The target was an HTH OST-type domain-containing protein from Moraxella lacunata.

Target sequence: MERDLRKKPSFAKVLKIVHDVIIDYRGLNEWTSINLLAIEIAKRNPDLNPRIFGYQNIQEIIKAIDSKYFELDTDKTQIKLLSIKEK

Starting antibody Fv, numbered sequentially along each chain: VH: EVQLVESGGSVVQPGRALRLSCAASGITLSSGRTYWVRQAPGKGLEWLGYIGASDNNKYYADSVKGRFTISRDNSKNTLYLQMNSLRIEDTAVYYCAKAVYPTGSPVTYLVVWGQGTTVTVSS VL: QSVLTQPRSVSGSPGQSVTISCTGTSSDVEDDDDVSWYQQHPGKAPKFMIYDDSKRASGVPDRFSGSKSGNTASLIISGLQAEDEADYYCSSWNYGIREVFGGGTQLTVL

Here is the predicted structure of the unmutated complex.
Amino acid sequence: MERDLRKKPSFAKVLKIVHDVIIDYRGLNEWTSINLLAIEIAKRNPDLNPRIFGYQNIQEIIKAIDSKYFELDTDKTQIKLLSIKEK
Amino acid sequence: EVQLVESGGSVVQPGRALRLSCAASGITLSSGRTYWVRQAPGKGLEWLGYIGASDNNKYYADSVKGRFTISRDNSKNTLYLQMNSLRIEDTAVYYCAKAVYPTGSPVTYLVVWGQGTTVTVSS
Amino acid sequence: QSVLTQPRSVSGSPGQSVTISCTGTSSDVEDDDDVSWYQQHPGKAPKFMIYDDSKRASGVPDRFSGSKSGNTASLIISGLQAEDEADYYCSSWNYGIREVFGGGTQLTVL
């Protein structure tokens, strides 16, 4: 325990992890399957533990996103990264 | 050894076109995002756009949208920037940069940069 | 809408410490600026130096360190050496937004 003092990812860091995977494979304004996204996130982040954030799995973290940069479909099976107009 | 090498920069007149190349070795460009970044003389770094792991996944800054096109030839592990309707303000050093995961990071950063190629647009 | 503001120039003497600031503005609770730092010598490409606010990239001397407090990130260079004379850029990635670079800071070693 003491020998692994690395910081847990913040909620913002979790959003960046999701962003980086979506942007690599689908890009902005395109629907991405939450199940496939969770698989790729797990591959890239083997130390990510959803239980640290109070969730059973990565899919539930993604379904819980409430952010102006992301949109979930009504069935919560897909997520979209939105382009926000820059000023 | 990981390396990015840009080429194709030259002196051109306004309104002309130019194509830049970025050849990669020791890293596969189709593994994620690769960016074009430019730097006008005496100025800071300006992000231009990227191409993702999929060839269809492209994004451009407003300053170049519609005039510049990013593409990649996976068999040559080479990134391209097609610049059309060049303007004097496009005069800059053009860099390619690869987003990778540095040690212990769950997110990517622009870790690998080429040395740049110079484009001068003048009458 | 984040803008990264850096001082135009800073200076220091060999052996001293200098601090380069990078101040962002955040109007949203979801704007968390994980800051990275790049070093650029004249005529050369940017070199990736610091990421995740405070982690050193491979091969970067430990006299380079980073920190963040509120909306201000800092690059601290201790034991200043002549070869540290360069331009320094901070960068932030705001998800859903393009990568943002600060305007750059010219470090002079006197």

All structures and effects on binding described here were a prediction model's estimates, and none was measured.

## Mutant 1

Heavy-chain G52K replaced a CDR-H2 glycine that grazed target D24, and light-chain D34E lengthened a CDR-L1 aspartate salt-bridged to target K13 and K16. The pair was predicted to destabilize the complex greatly, leaving the starting sequence as the working design. No reliable pose emerged, so neither swap could be singled out.

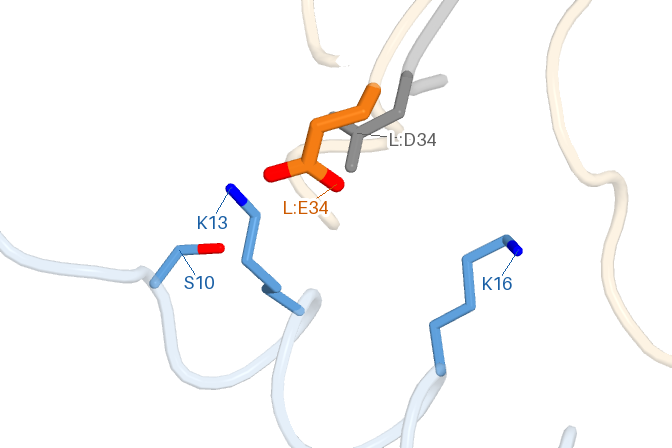
Light-chain D34E near target S10, K13 and K16, with the old side chain gray, the new one orange and the target's residues blue. Dashes in these pictures mark polar contacts in a single prediction; the text counts only contacts that most of the models share.

## Mutant 2

Heavy-chain G32S altered a CDR-H1 residue at the edge of target D24, while light-chain R98S removed a CDR-L3 salt bridge to target E86. Computed binding went up, and this became the working design. Neither serine made much contact, but heavy-chain S54 gained a backbone hydrogen bond to target D24 and packing against Y25. A better-seated CDR-H2 may have outweighed the lost salt bridge.

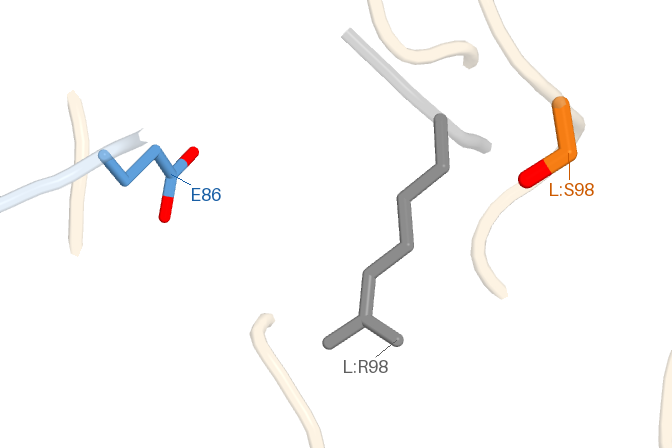
Light-chain R98S beside target E86.

## Mutant 3

Heavy-chain P106I replaced a CDR-H3 proline resting on target K13 and I17, and light-chain I97V shortened a residue that brushed target H19 and L28. The mutant was inferior by the score and was dropped. The valine packed against L28, while the new isoleucine retained only I17. Losing the K13 contact or the proline's rigidity may have been costly.

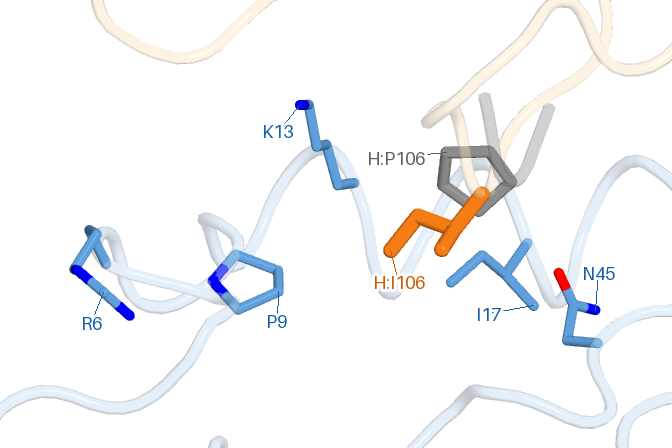
Heavy-chain P106I near target K13, I17 and N45.

## Mutant 4

Both swaps lay in heavy-chain CDR-H3: P102Y, at a position without lasting target contact, and T108S, at one that packed against target D20 and hydrogen-bonded to it through backbone and side chain. Computed binding went down, and neither was kept. The tyrosine found no partner. Serine preserved both hydrogen bonds but lost the packing, suggesting that threonine's methyl group was useful.

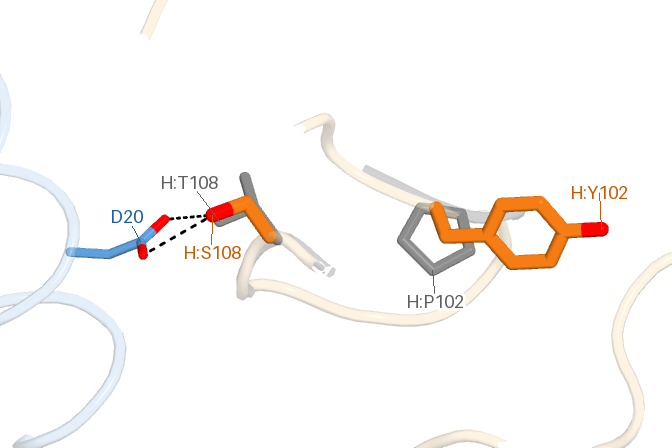
Heavy-chain T108S and P102Y, with target D20.

## Mutant 5

Heavy-chain Y50R, A53T and N57I all fell in CDR-H2. Y50 had leaned on target I23, A53 had shared a backbone hydrogen bond with target D24, and N57 had bonded to the backbone of target I23 and R26. The mutant was far inferior by the score and was discarded. Isoleucine could not reproduce asparagine's hydrogen bonds, and the backbone bonds from heavy-chain positions 53 and 54 disappeared. This probably loosened the hold on the end of the target helix.

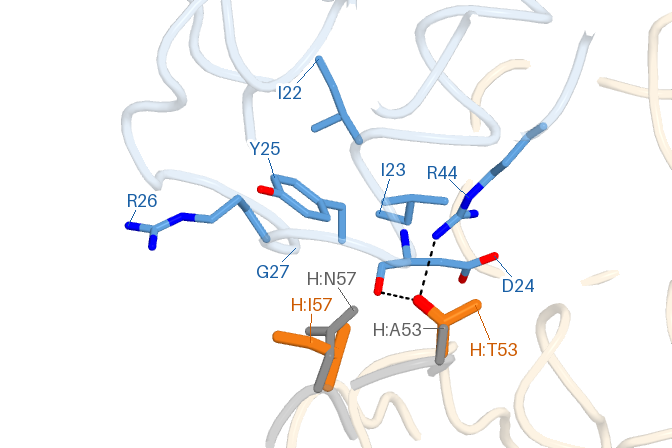
Heavy-chain N57I and A53T along target I22 to G27.

## Mutant 6

Heavy-chain A53I enlarged the alanine against target D24 and Y25, Y101D removed a CDR-H3 ring that packed and hydrogen-bonded with target R44, and G104F altered a glycine with no stable contact. Computed binding fell sharply, and the working design stood. The pose was too uncertain to interpret, although crowding at position 53 and loss of the ring were both plausible causes.

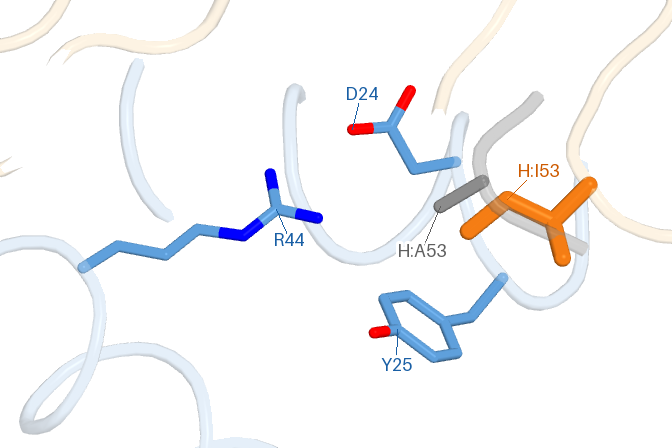
Heavy-chain A53I near target D24, Y25 and R44.

## Mutant 7

Heavy-chain S31N accompanied light-chain D28Y and D31I, changing CDR1 residues that only skimmed target R44, Y69 and A12, respectively. The swaps were predicted to destabilize the complex and were not retained. The asparagine gained a backbone hydrogen bond to R44, the tyrosine reached target Y69, K85 and E86, and the isoleucine made no lasting contact. These gains did not explain the decline, though removing two acids near a lysine-rich surface might have contributed.

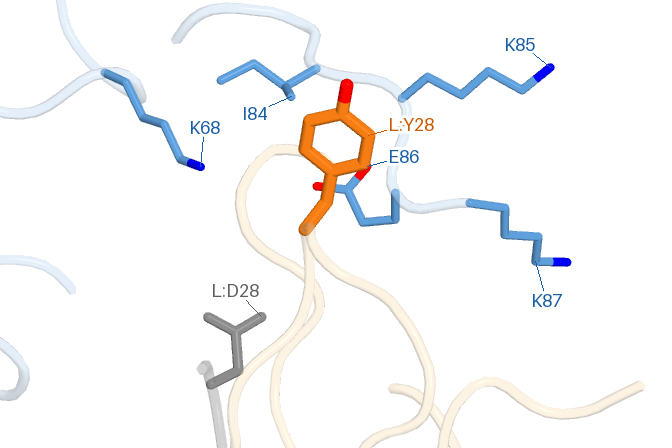
Light-chain D28Y near target K68, K85 and E86, with the old binder superposed on the new pose.

## Mutant 8

Heavy-chain S31H and P106H were combined with light-chain Y95N. The serine had grazed target R44, the proline had rested on target K13 and I17, and the CDR-L3 tyrosine on target L15 and Y69. Superior by the score, this mutant became the working design. In a shifted pose, heavy-chain H106 packed against target I17, N45, D47 and L48 and hydrogen-bonded to N45, whereas heavy-chain H31 made little contact and light-chain N95 kept only Y69. A polar ring suited to that mixed patch was the likeliest benefit, though it was not tested alone.

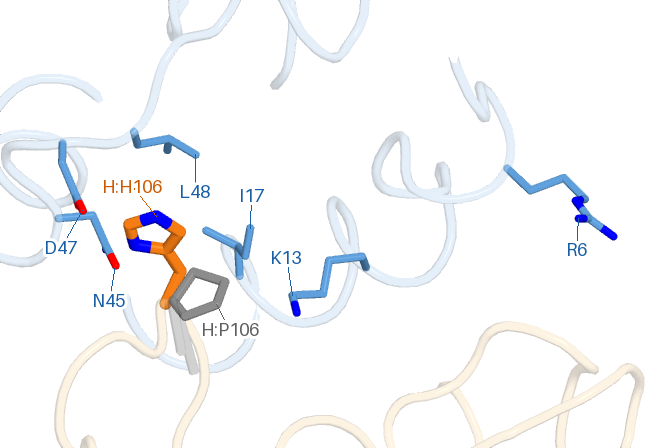
Heavy-chain P106H among target I17, N45, D47 and L48.

## Mutant 9

Heavy-chain Y50K replaced the ring on target I23, heavy-chain S54Q changed a serine now without steady contact, and light-chain G96V enlarged a glycine close to target H19 and Y69. Computed binding dropped steeply, so the mutant was set aside. The lysine and valine both met H19, and the glutamine reached target R26. However, the pose moved, bringing heavy-chain R33 near target R44, where the like charges may have repelled.

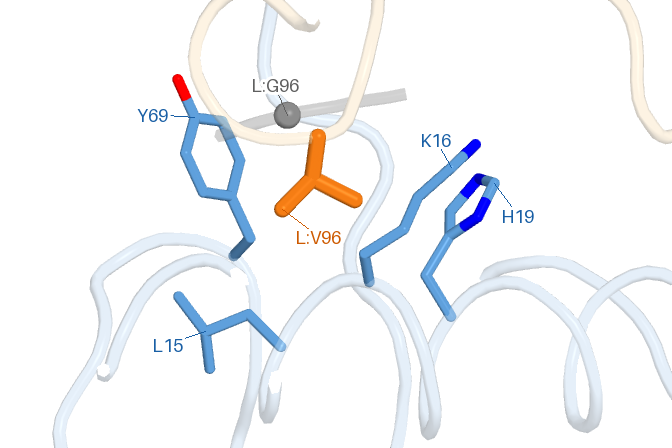
Light-chain G96V near target L15, K16, H19 and Y69.

## Mutant 10

Heavy-chain A53N, at the edge of target D24, came with light-chain W93D and N95Y. The tryptophan had covered target L15, K16 and H19, and the asparagine had touched target Y69. A large destabilization of the complex was predicted, and nothing was carried forward. No dependable pose was found. Since earlier designs had accommodated light-chain Y95, losing the broad indole surface or enlarging heavy-chain A53 seemed more likely causes.

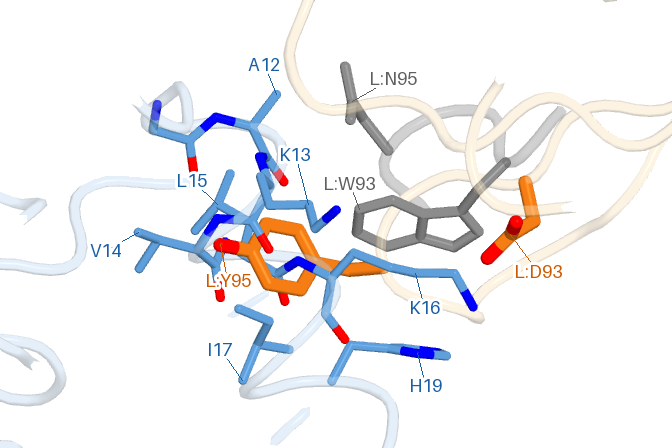
Light-chain N95Y and W93D, overlaid on the earlier pose beside target L15, K16 and H19.

## Mutant 11

Heavy-chain S32Y and light-chain I97R placed larger side chains where serine had packed against target D24 and isoleucine against target L28. By the score the mutant was far inferior, and it was abandoned. Without a credible pose, crowding by tyrosine and a charge against leucine remained conjectures.

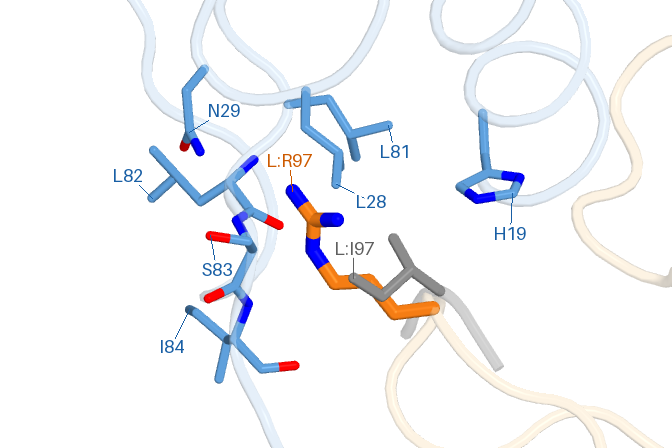
Light-chain I97R, overlaid on the earlier pose near target H19, L28 and L81.

## Mutant 12

Heavy-chain H106G removed the ring lying against target I17, N45, D47 and L48. With it came light-chain D32S, at a residue hydrogen-bonded to target S10, and light-chain N94I, at one lacking stable contact. Computed binding went down heavily, leaving the working design unchanged. Glycine and serine scarcely reached the target, and isoleucine added no contact. The result was consistent with a role for the histidine, although the S10 bond was lost too.

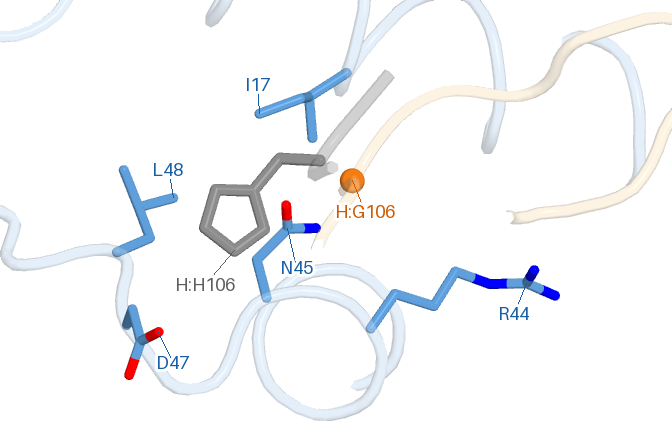
Heavy-chain H106G near target I17, N45, D47 and L48.

## Mutant 13

Light-chain N95Y, G96T and S98R all lay in CDR-L3, where N95 had touched target Y69, G96 had brushed target H19 and Y69, and S98 had no lasting partner. The swaps were predicted to stabilize the complex and entered the working design. The pose shifted, and the tyrosine packed against target L15, K16, H19 and Y69 while hydrogen-bonding to the backbone of A12. Positions 95 and 96 both bonded to H19 through their backbones, and heavy-chain A53 regained its bond to target D24. The arginine made no steady contact, so the closer fit around H19 probably mattered more.

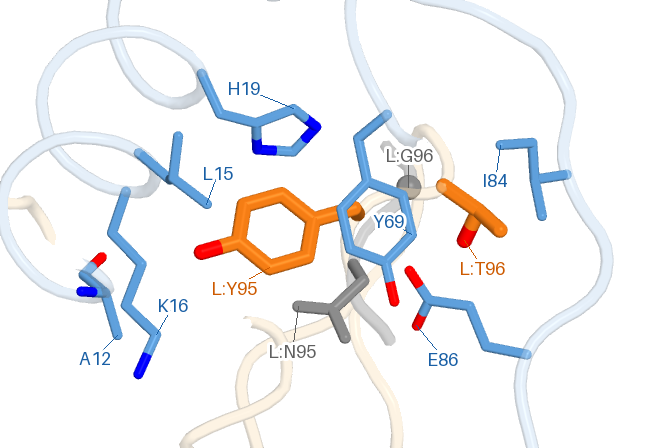
Light-chain N95Y and G96T near target A12, L15, K16, H19 and Y69, with the old binder superposed on the new pose.

## Mutant 14

Heavy-chain Y59H, Y101R and V107A changed residues that had contacted target G27, target R44, and target K16, I17 and D20, respectively. The mutant proved far inferior by the score and was not adopted. Histidine and arginine made only glancing contacts, and alanine retained just K16. Lost packing, together with a positive charge near R44, offered a likely explanation.

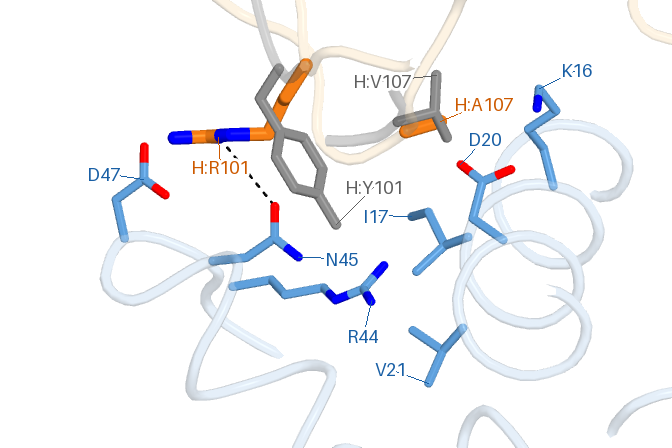
Heavy-chain Y101R and V107A near target K16, I17, D20 and R44.

## Mutant 15

Heavy-chain R33N removed a CDR-H1 salt bridge to target D20 and packing on I23. Heavy-chain A53K altered the alanine against target D24 and Y25, and light-chain N94R a residue grazing target H19. Computed binding declined greatly, and all were rejected. The asparagine hardly reached the helix, the arginine found no partner, and the lysine lost the D24 backbone bond while approaching target R44. Trading an attractive charge pair for a repulsive one probably hurt.

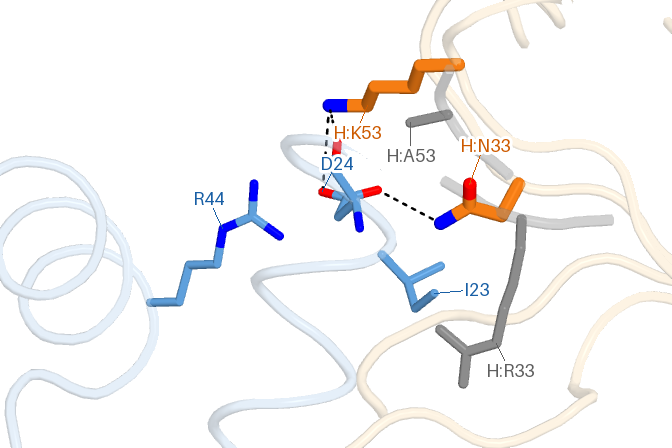
Heavy-chain A53K and R33N near target I23, D24 and R44, with the old binder superposed on the new pose.

## Mutant 16

Heavy-chain Y59V, Y101K and T108I replaced the tyrosines at target G27 and R44 and the threonine bonded to target D20. They were predicted to destabilize the complex severely and were not kept. Valine lost contact, lysine only skirted target R44 and N45, and isoleucine preserved the packing and backbone bond to D20 but had no hydroxyl to offer. Each loss could have contributed.

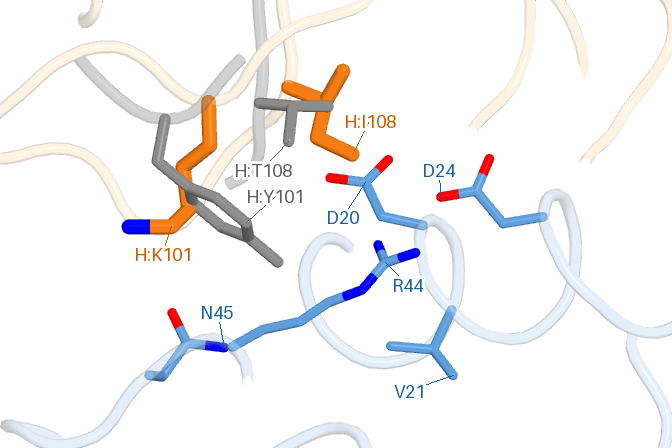
Heavy-chain T108I and Y101K near target D20, R44 and N45.

## What the predictions favored

The best design was mutant 13, far superior to the start by the score and with a confidently predicted interface. It carried heavy-chain S31H, G32S and P106H and light-chain G96T, with light-chain Y95 and R98 restored.

Final sequence: VH: EVQLVESGGSVVQPGRALRLSCAASGITLSHSRTYWVRQAPGKGLEWLGYIGASDNNKYYADSVKGRFTISRDNSKNTLYLQMNSLRIEDTAVYYCAKAVYPTGSHVTYLVVWGQGTTVTVSS VL: QSVLTQPRSVSGSPGQSVTISCTGTSSDVEDDDDVSWYQQHPGKAPKFMIYDDSKRASGVPDRFSGSKSGNTASLIISGLQAEDEADYYCSSWNYTIREVFGGGTQLTVL

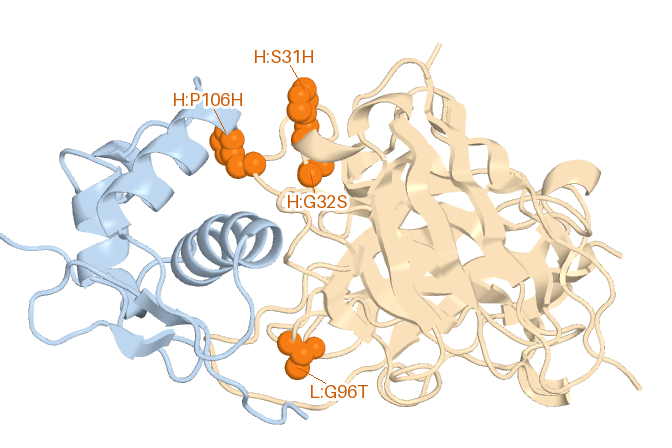
The final complex, with the target pale blue, the binder pale orange and side chains differing from the start as orange spheres.

The modelled interface centred on the target helix running through K16, H19, D20, I23 and D24. Because swaps always came in groups, preferences at individual positions remained inferences.

On the heavy chain, the predictions favored arginine at 33 and threonine's hydroxyl and methyl at 108, both engaging target D20, with valine at 107 packed alongside. The helix end and following loop suited a small residue at 53, asparagine at 57 and tyrosines at 50 and 59, all bonding to target backbone. Tyrosine at 101 suited target R44, and histidine at 106 suited the patch around target I17, N45 and D47.

On the light chain, they favored aromatic residues at 93 and 95 against target L15, K16, H19 and Y69, and CDR-L1 acids facing target K16 and K68. The changes to avoid were positive charge near target R44, enlargement of heavy-chain A53, and charged replacements for the rings at heavy-chain 50 and 101 or light-chain 93. Every mutant containing one was far inferior by the score.